The starting design was a 65-residue minibinder, modelled against a polymer-forming cytoskeletal protein from a Bacteroidales bacterium, possibly a single domain of it. Everything said here about structures and binding comes from computational prediction, not measurement.

Target: MAKIFEQESGVNVIAEGSNLTGNIVTSGDCRIDGTMKGNIQSNAKVIVGATGSVEGEIVCKNIEIEGKIKANINVGELLCIRSNATLIGNVIAGKLSIEPGANFVGNCKMQNIKTEIPVVEKPEEEK

Starting binder: SERSAEVTLDGDTVTLRVDENGDAYASYQPDEDAPSAEFIIEIDSDGYLVALDKNGNILARLRRQ

Co-folded model of the target and the binder:
């Protein structure tokens, strides 16, 4: 039986102790364990680890927050705020999960994952 | 004709709101002294704005217009 070599997805990691100011634009996952000031745009998942902090703006498909964020966030699907995490800012998300001990200050606009975007509108009208 | 619902669990409060355009919003007001509850907020398959507890029980459900 031939061995099947799984291709690992690229993960962008900002390690603990790192300080990054600028922009991240990627199609892959991001894990932030250091300090990030600026904008993150990913087509995939962003994880802000317990040692991580982000200030600025985040656009992604899914986000998991264990650390501290002061940012506006646009998440296409799931925003998960883990225990002891802090999120300060306004959010657009398809689903919001707030775990015990999480701290979220701001408003979340809930977005239907099935699109009803005005520009591509859209044959069916909302009720 | 904005609609809203407040849900408090273990002192933590989630406010669900649907505005005149049918846009859905959630905000969170944790109790400073109590253990935090778990909330899940989403738009369900029928298009309603829903708040759920950790067991999947519906705590509040608002229709979008």

The binder sat strand against strand with the target. In its strand 3, A24 and A26 made backbone hydrogen bonds to target M110 and C108; in strand 4, F39 and I41 did the same with target I98 and L96. Binder Y28, I41, I43 and L49 covered nonpolar target side chains, while D23 and E42 formed salt bridges with target K109 and K95.

## Trial 1: A26R and E42H

These mutations replaced the strand 3 alanine paired with target C108 and the strand 4 glutamate bridging to target K95. Under them, predicted affinity fell sharply relative to the parent (the best design so far). No reliable bound arrangement emerged. A long, charged arginine may have been hard to accommodate near target M110, although the histidine's share could not be separated here.

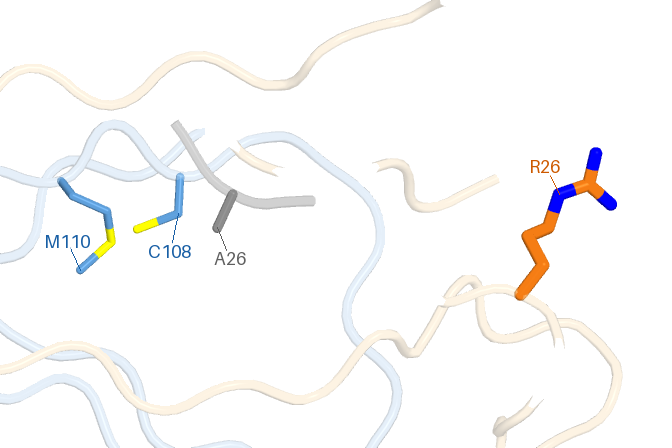
A26R near target C108 and M110, with the variant overlaid on the parent's pose; the old side chain is gray, the new one orange and target residues blue. Each close-up shows one of several predicted models, with close polar atoms joined by dashes; the discussion ignores those that don't recur across predictions.

## Trial 2: A5E and E38H

Binder A5, in strand 1, had no lasting target contact, while loop residue E38 rested on target P100. The predicted consequence for complex formation was a gain, and this design became the parent. H38 hydrogen-bonded to target S97 and packed against E99 and P100. Removing a negative charge beside E99 plausibly helped, though E5, still without steady contact, may also have contributed.

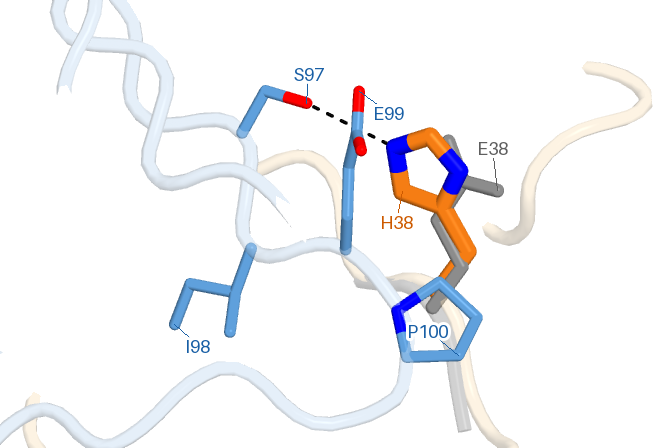
E38H beside target S97, I98, E99 and P100.

## Trial 3: F39I and I41F

Binder F39 paired with target I98, and I41 paired with L96 while packing on L96 and M110. The binder with these mutations was predicted to underperform the parent badly. Backbone bonds survived and binder I40 gained contact with target S97, but binder Y28 lost target F104. Moving the aromatic bulk along strand 4 probably disturbed the nonpolar fit.

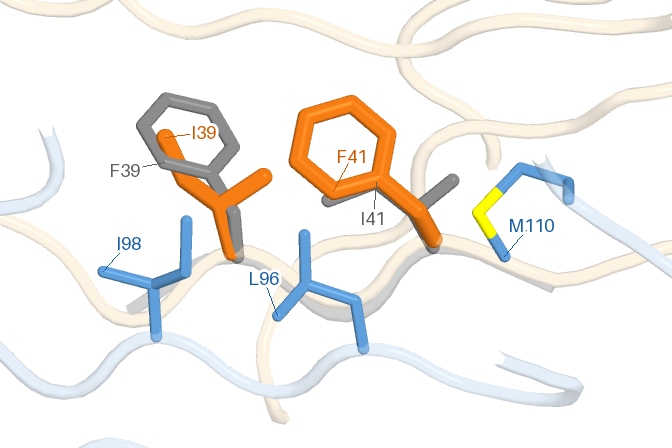
I41F and F39I against target L96, I98 and M110.

## Trial 4: A26Y and L49F

In the parent, binder A26 paired with target C108 and now also touched M110, as did L49 in strand 5. When assessed, the variant had far weaker predicted binding than the parent. The model could not place it with confidence. Two added rings likely overfilled the space around M110.

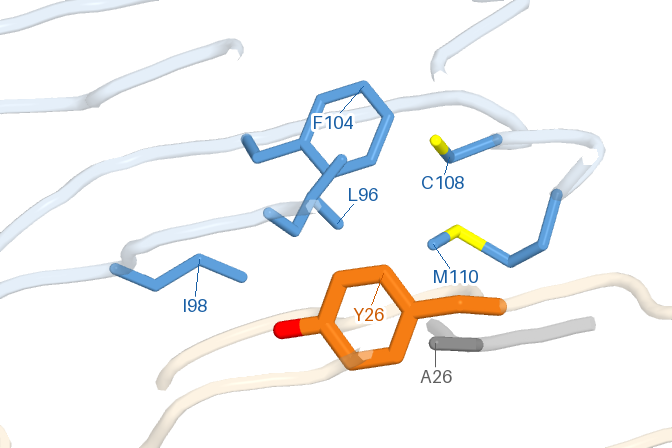
A26Y among target L96, I98, F104, C108 and M110.

## Trial 5: R17M and A26G

Binder R17, in strand 2, grazed target N107, while A26 lay against C108 and M110. Applied to the parent, these mutations strongly disfavored predicted binding. No dependable pose was found. Glycine removes alanine's methyl group and makes a strand more flexible, so position 26 might have been sensitive to shrinking as well as enlargement.

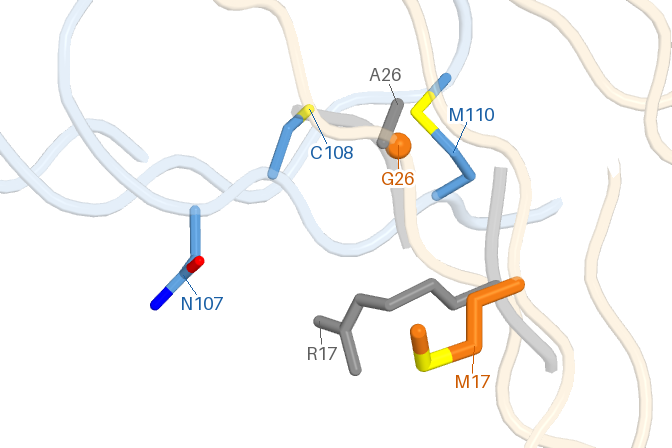
A26G and R17M near target N107, C108 and M110.

## Trial 6: A24V and Y25F

In strand 3, binder A24 paired with the backbone of target M110, and Y25 lay against K109. Following these mutations, the target was expected to be bound less well than by the parent. Both contacts persisted, and V24 added packing on M110. The contacts did not explain the decline, and extra packing evidently guaranteed nothing.

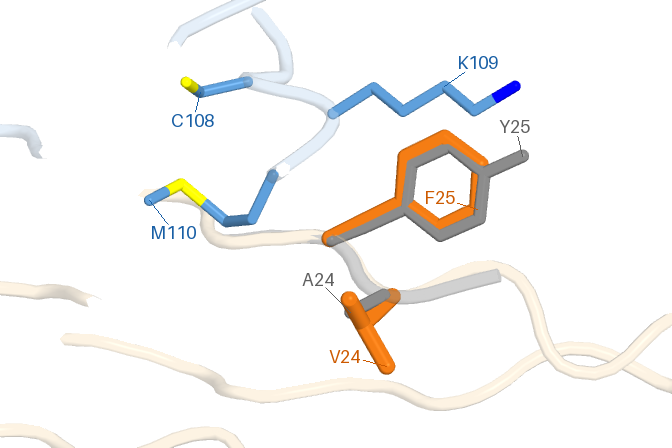
A24V and Y25F alongside target C108, K109 and M110.

## Trial 7: A24P, A26G, A37L and F39I

Binder A24, A26 and F39 paired with target M110, C108 and I98, while loop residue A37 skimmed I98 through P100. Under these mutations, computed affinity dropped steeply. Backbone pairing remained and P24 packed on M110, but G26 no longer did. Binder Y28 lost target F104, and binder P35 lost a backbone bond to target G101. Both F39I variants had thus lost the F104 contact, suggesting that F39 helped position Y28.

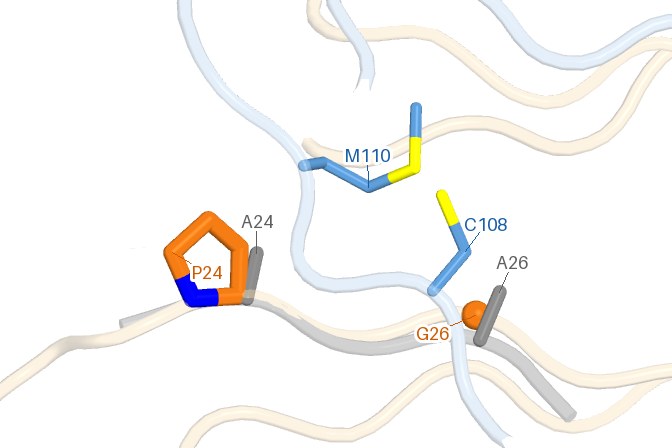
A26G and A24P beside target C108 and M110.

## Trial 8: R17M and S27L

Binder R17 brushed target N107, and S27, in strand 3, brushed G106 and N107. The predicted effect on complex formation was a loss. M17 made no steady contact, while L27 packed on N107, a polar partner offering leucine little. The milder decline suggested that A26G had mattered in trial 5, which shared R17M.

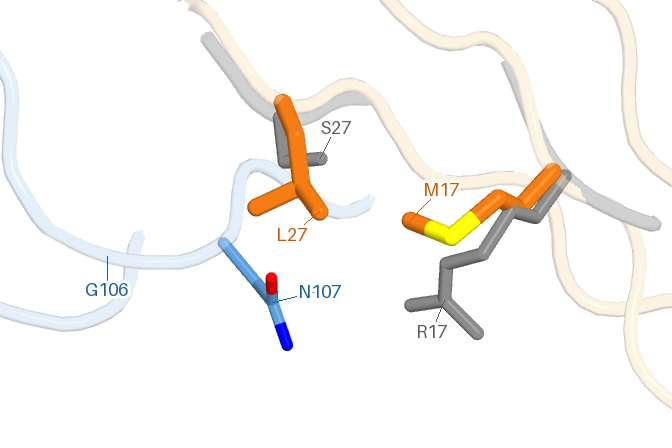
S27L and R17M near target G106 and N107.

## Trial 9: Y25F and I41K

Binder Y25 rested on target K109, and I41 on L96 and M110. The binder with these mutations fell far short of the parent in predicted binding. Its placement became uncertain. Since a pose had survived Y25F in trial 6, the likelier cause was lysine's charge among nonpolar side chains.

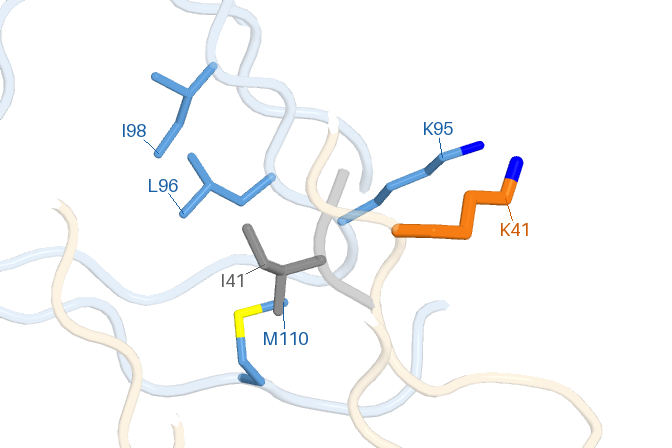
I41K near target K95, L96, I98 and M110, with the variant overlaid on the parent's pose.

## Trial 10: S27K and A37V

Binder S27 lightly touched target G106 and N107, as A37 did I98 through P100. On assessment, the variant was predicted to bind more weakly than the parent. Both new residues stayed peripheral, but the bond from binder P35 to target G101 disappeared. Branched valine may have shifted the loop.

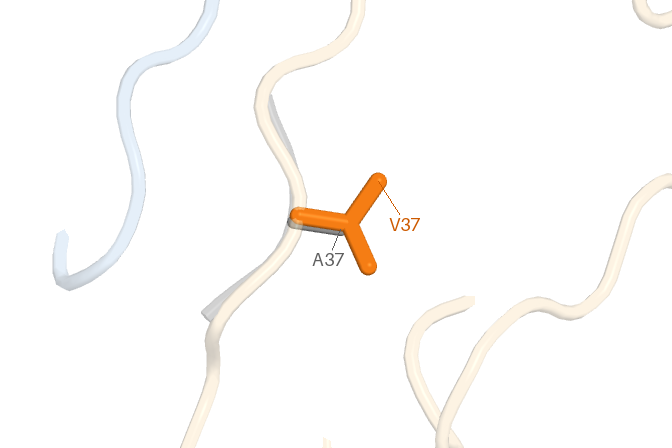
A37V, with no target residue close enough to be drawn.

## Trial 11: R17F and A37E

Binder R17 bordered target N107, and A37 bordered I98 through P100. Applied to the parent, these mutations heavily disfavored modelled binding. F17 packed on N107, E37 remained marginal, and binder P35 again lost its bond to target G101. Every larger residue tried at 37 accompanied that loss, hinting that the loop preferred alanine, though none was tested alone.

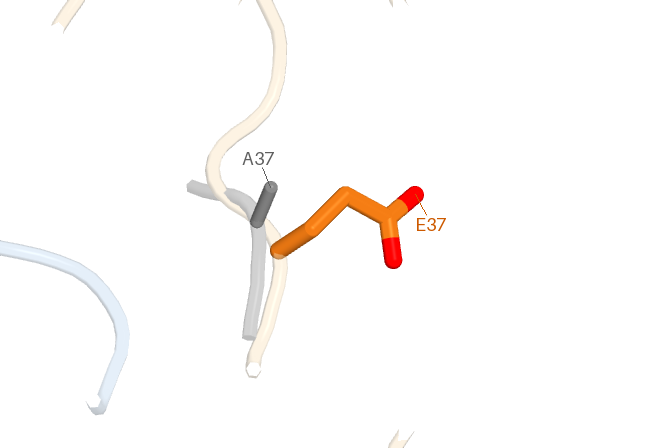
A37E, with no target residue near enough to appear.

## Trial 12: S36G and S45K

Both positions lay in binder loops: S36 just reached target P100, and S45 had no regular contact. Following these mutations, the target was predicted to be bound better, and the variant became the parent. Neither residue gained contacts, leaving the improvement unexplained. The bond from binder P35 to target G101 vanished here too, so its loss alone was unlikely to explain the earlier declines.

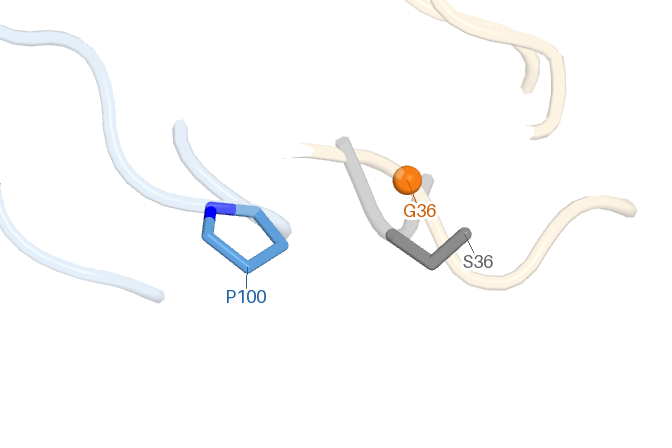
S36G near target P100.

## Trial 13: D12G, P30R, E32P and P35L

Binder D12 (strand 2) and E32 (loop) lacked steady contacts. P30, in strand 3, grazed target A102 and N103, and loop residue P35 grazed P100. Under these mutations, predicted affinity rose, and all four were carried forward. R30 packed on target G101 and hydrogen-bonded to N103 and the backbone of G101 and A102. L35 packed on P100 and restored the backbone bond to G101, while G12 and P32 stayed unengaged. Arginine's reach and hydrogen-bond donors probably suited this exposed target loop, though no mutation was isolated.

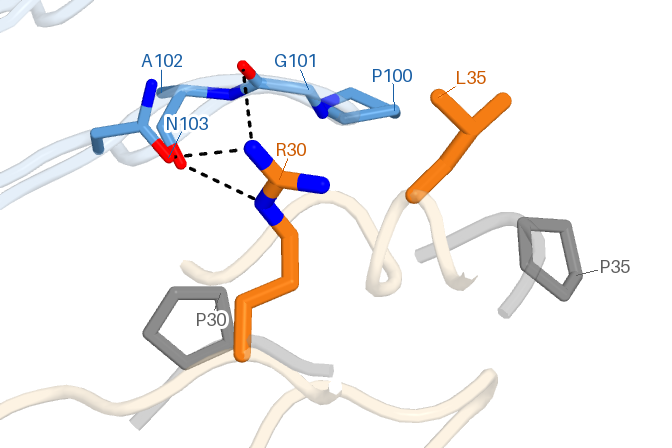
P30R and P35L against target P100, G101, A102 and N103.

## Trial 14: E42H and R64G

Binder E42 formed a salt bridge with target K95, and loop residue R64 brushed N112. The predicted consequence for complex formation was little difference, so the parent stayed. H42 kept the packing without the bridge, G64 lost contact, and binder R17 gained a hydrogen bond to target N107. The bridge seemed dispensable, pointing to A26R as the main problem in trial 1.

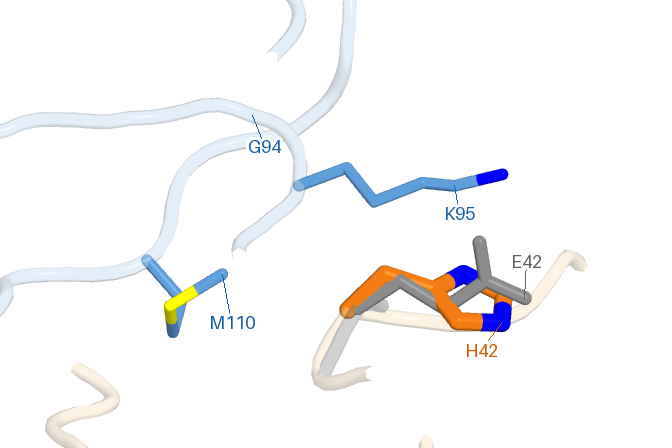
E42H near target G94, K95 and M110.

## Trial 15: D23E and L35E

Binder D23, in strand 3, now merely packed on target K109, while L35 engaged P100 and G101. The binder with these mutations roughly matched the parent in predicted binding and did not replace it. E23 formed a salt bridge with K109, and E35 preserved leucine's contacts. Exposed salt bridges compete with water, which may explain the lack of net gain.

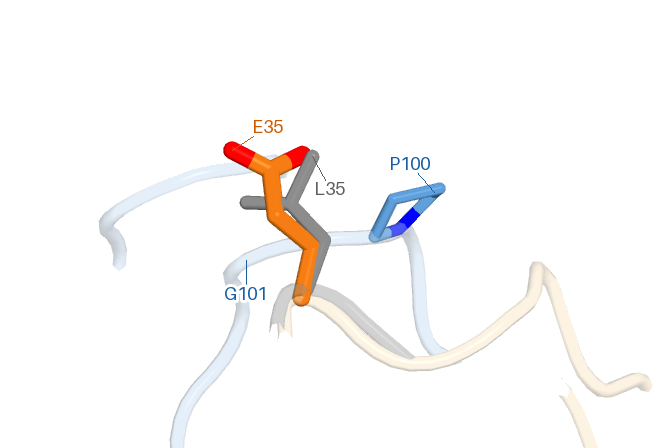
L35E beside target P100 and G101.

## Trial 16: L35R and I43P

Binder L35 engaged target P100 and G101, and I43, in strand 4, packed on M110. Once assessed, the variant was predicted to bind about as well as the parent, which was retained. R35 kept those loop contacts, adding packing on G101 and a hydrogen bond to the P100 backbone. P43 left M110 and only grazed target G94 and N112, while binder R64 hydrogen-bonded to N112. Gains and losses may have cancelled.

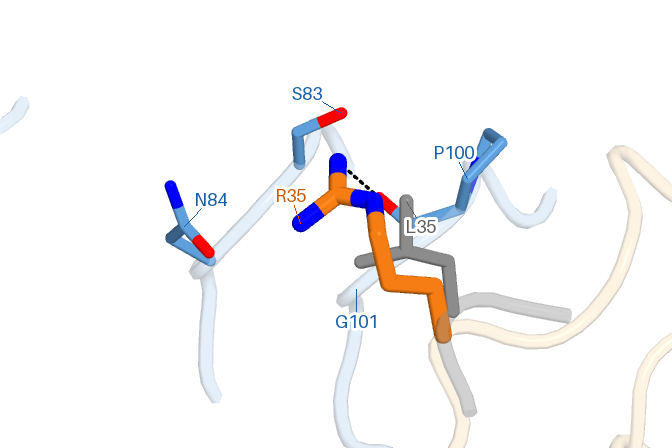
L35R near target S83, N84, P100 and G101.

## What the predictions favored

The best design came from trial 13 and carried A5E, D12G, P30R, E32P, P35L, S36G, E38H and S45K. Its interface was confidently modelled, with predicted binding far better than at the start.

Final binder: SERSEEVTLDGGTVTLRVDENGDAYASYQRDPDALGAHFIIEIDKDGYLVALDKNGNILARLRRQ

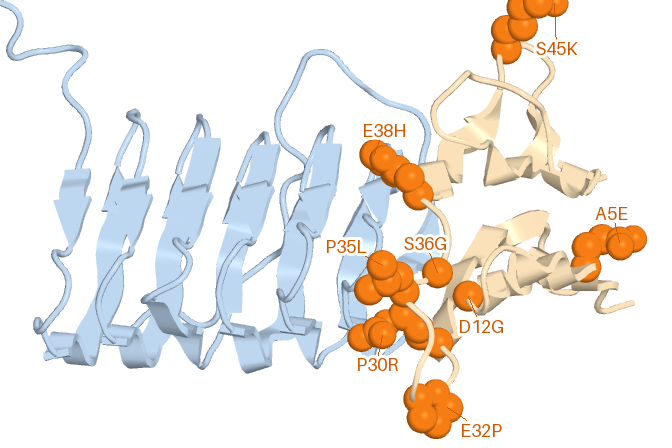
The final complex, with the target pale blue, the binder pale orange and side chains changed from the start as orange spheres.

The predictions favored preserving backbone pairing at binder positions 24, 26, 39 and 41, with alanine at 24 and 26, phenylalanine at 39 and isoleucine at 41. Binder Y28 covered target I98 and F104, while I41, I43 and L49 supplied nonpolar packing around M110. Along the target loop from E99 to N103, they favored designs with hydrogen-bonding side chains, arginine at binder 30 and histidine at 38. Position 35 accepted leucine, glutamate or arginine, each keeping the backbone bond to target G101, and salt bridges to target K95 and K109 appeared optional.

Although these mutations were always tested in combination, the predictions argued against bulk or glycine at binder 26, charge or an aromatic ring at 41, larger residues at 37, and replacing R17 or S27.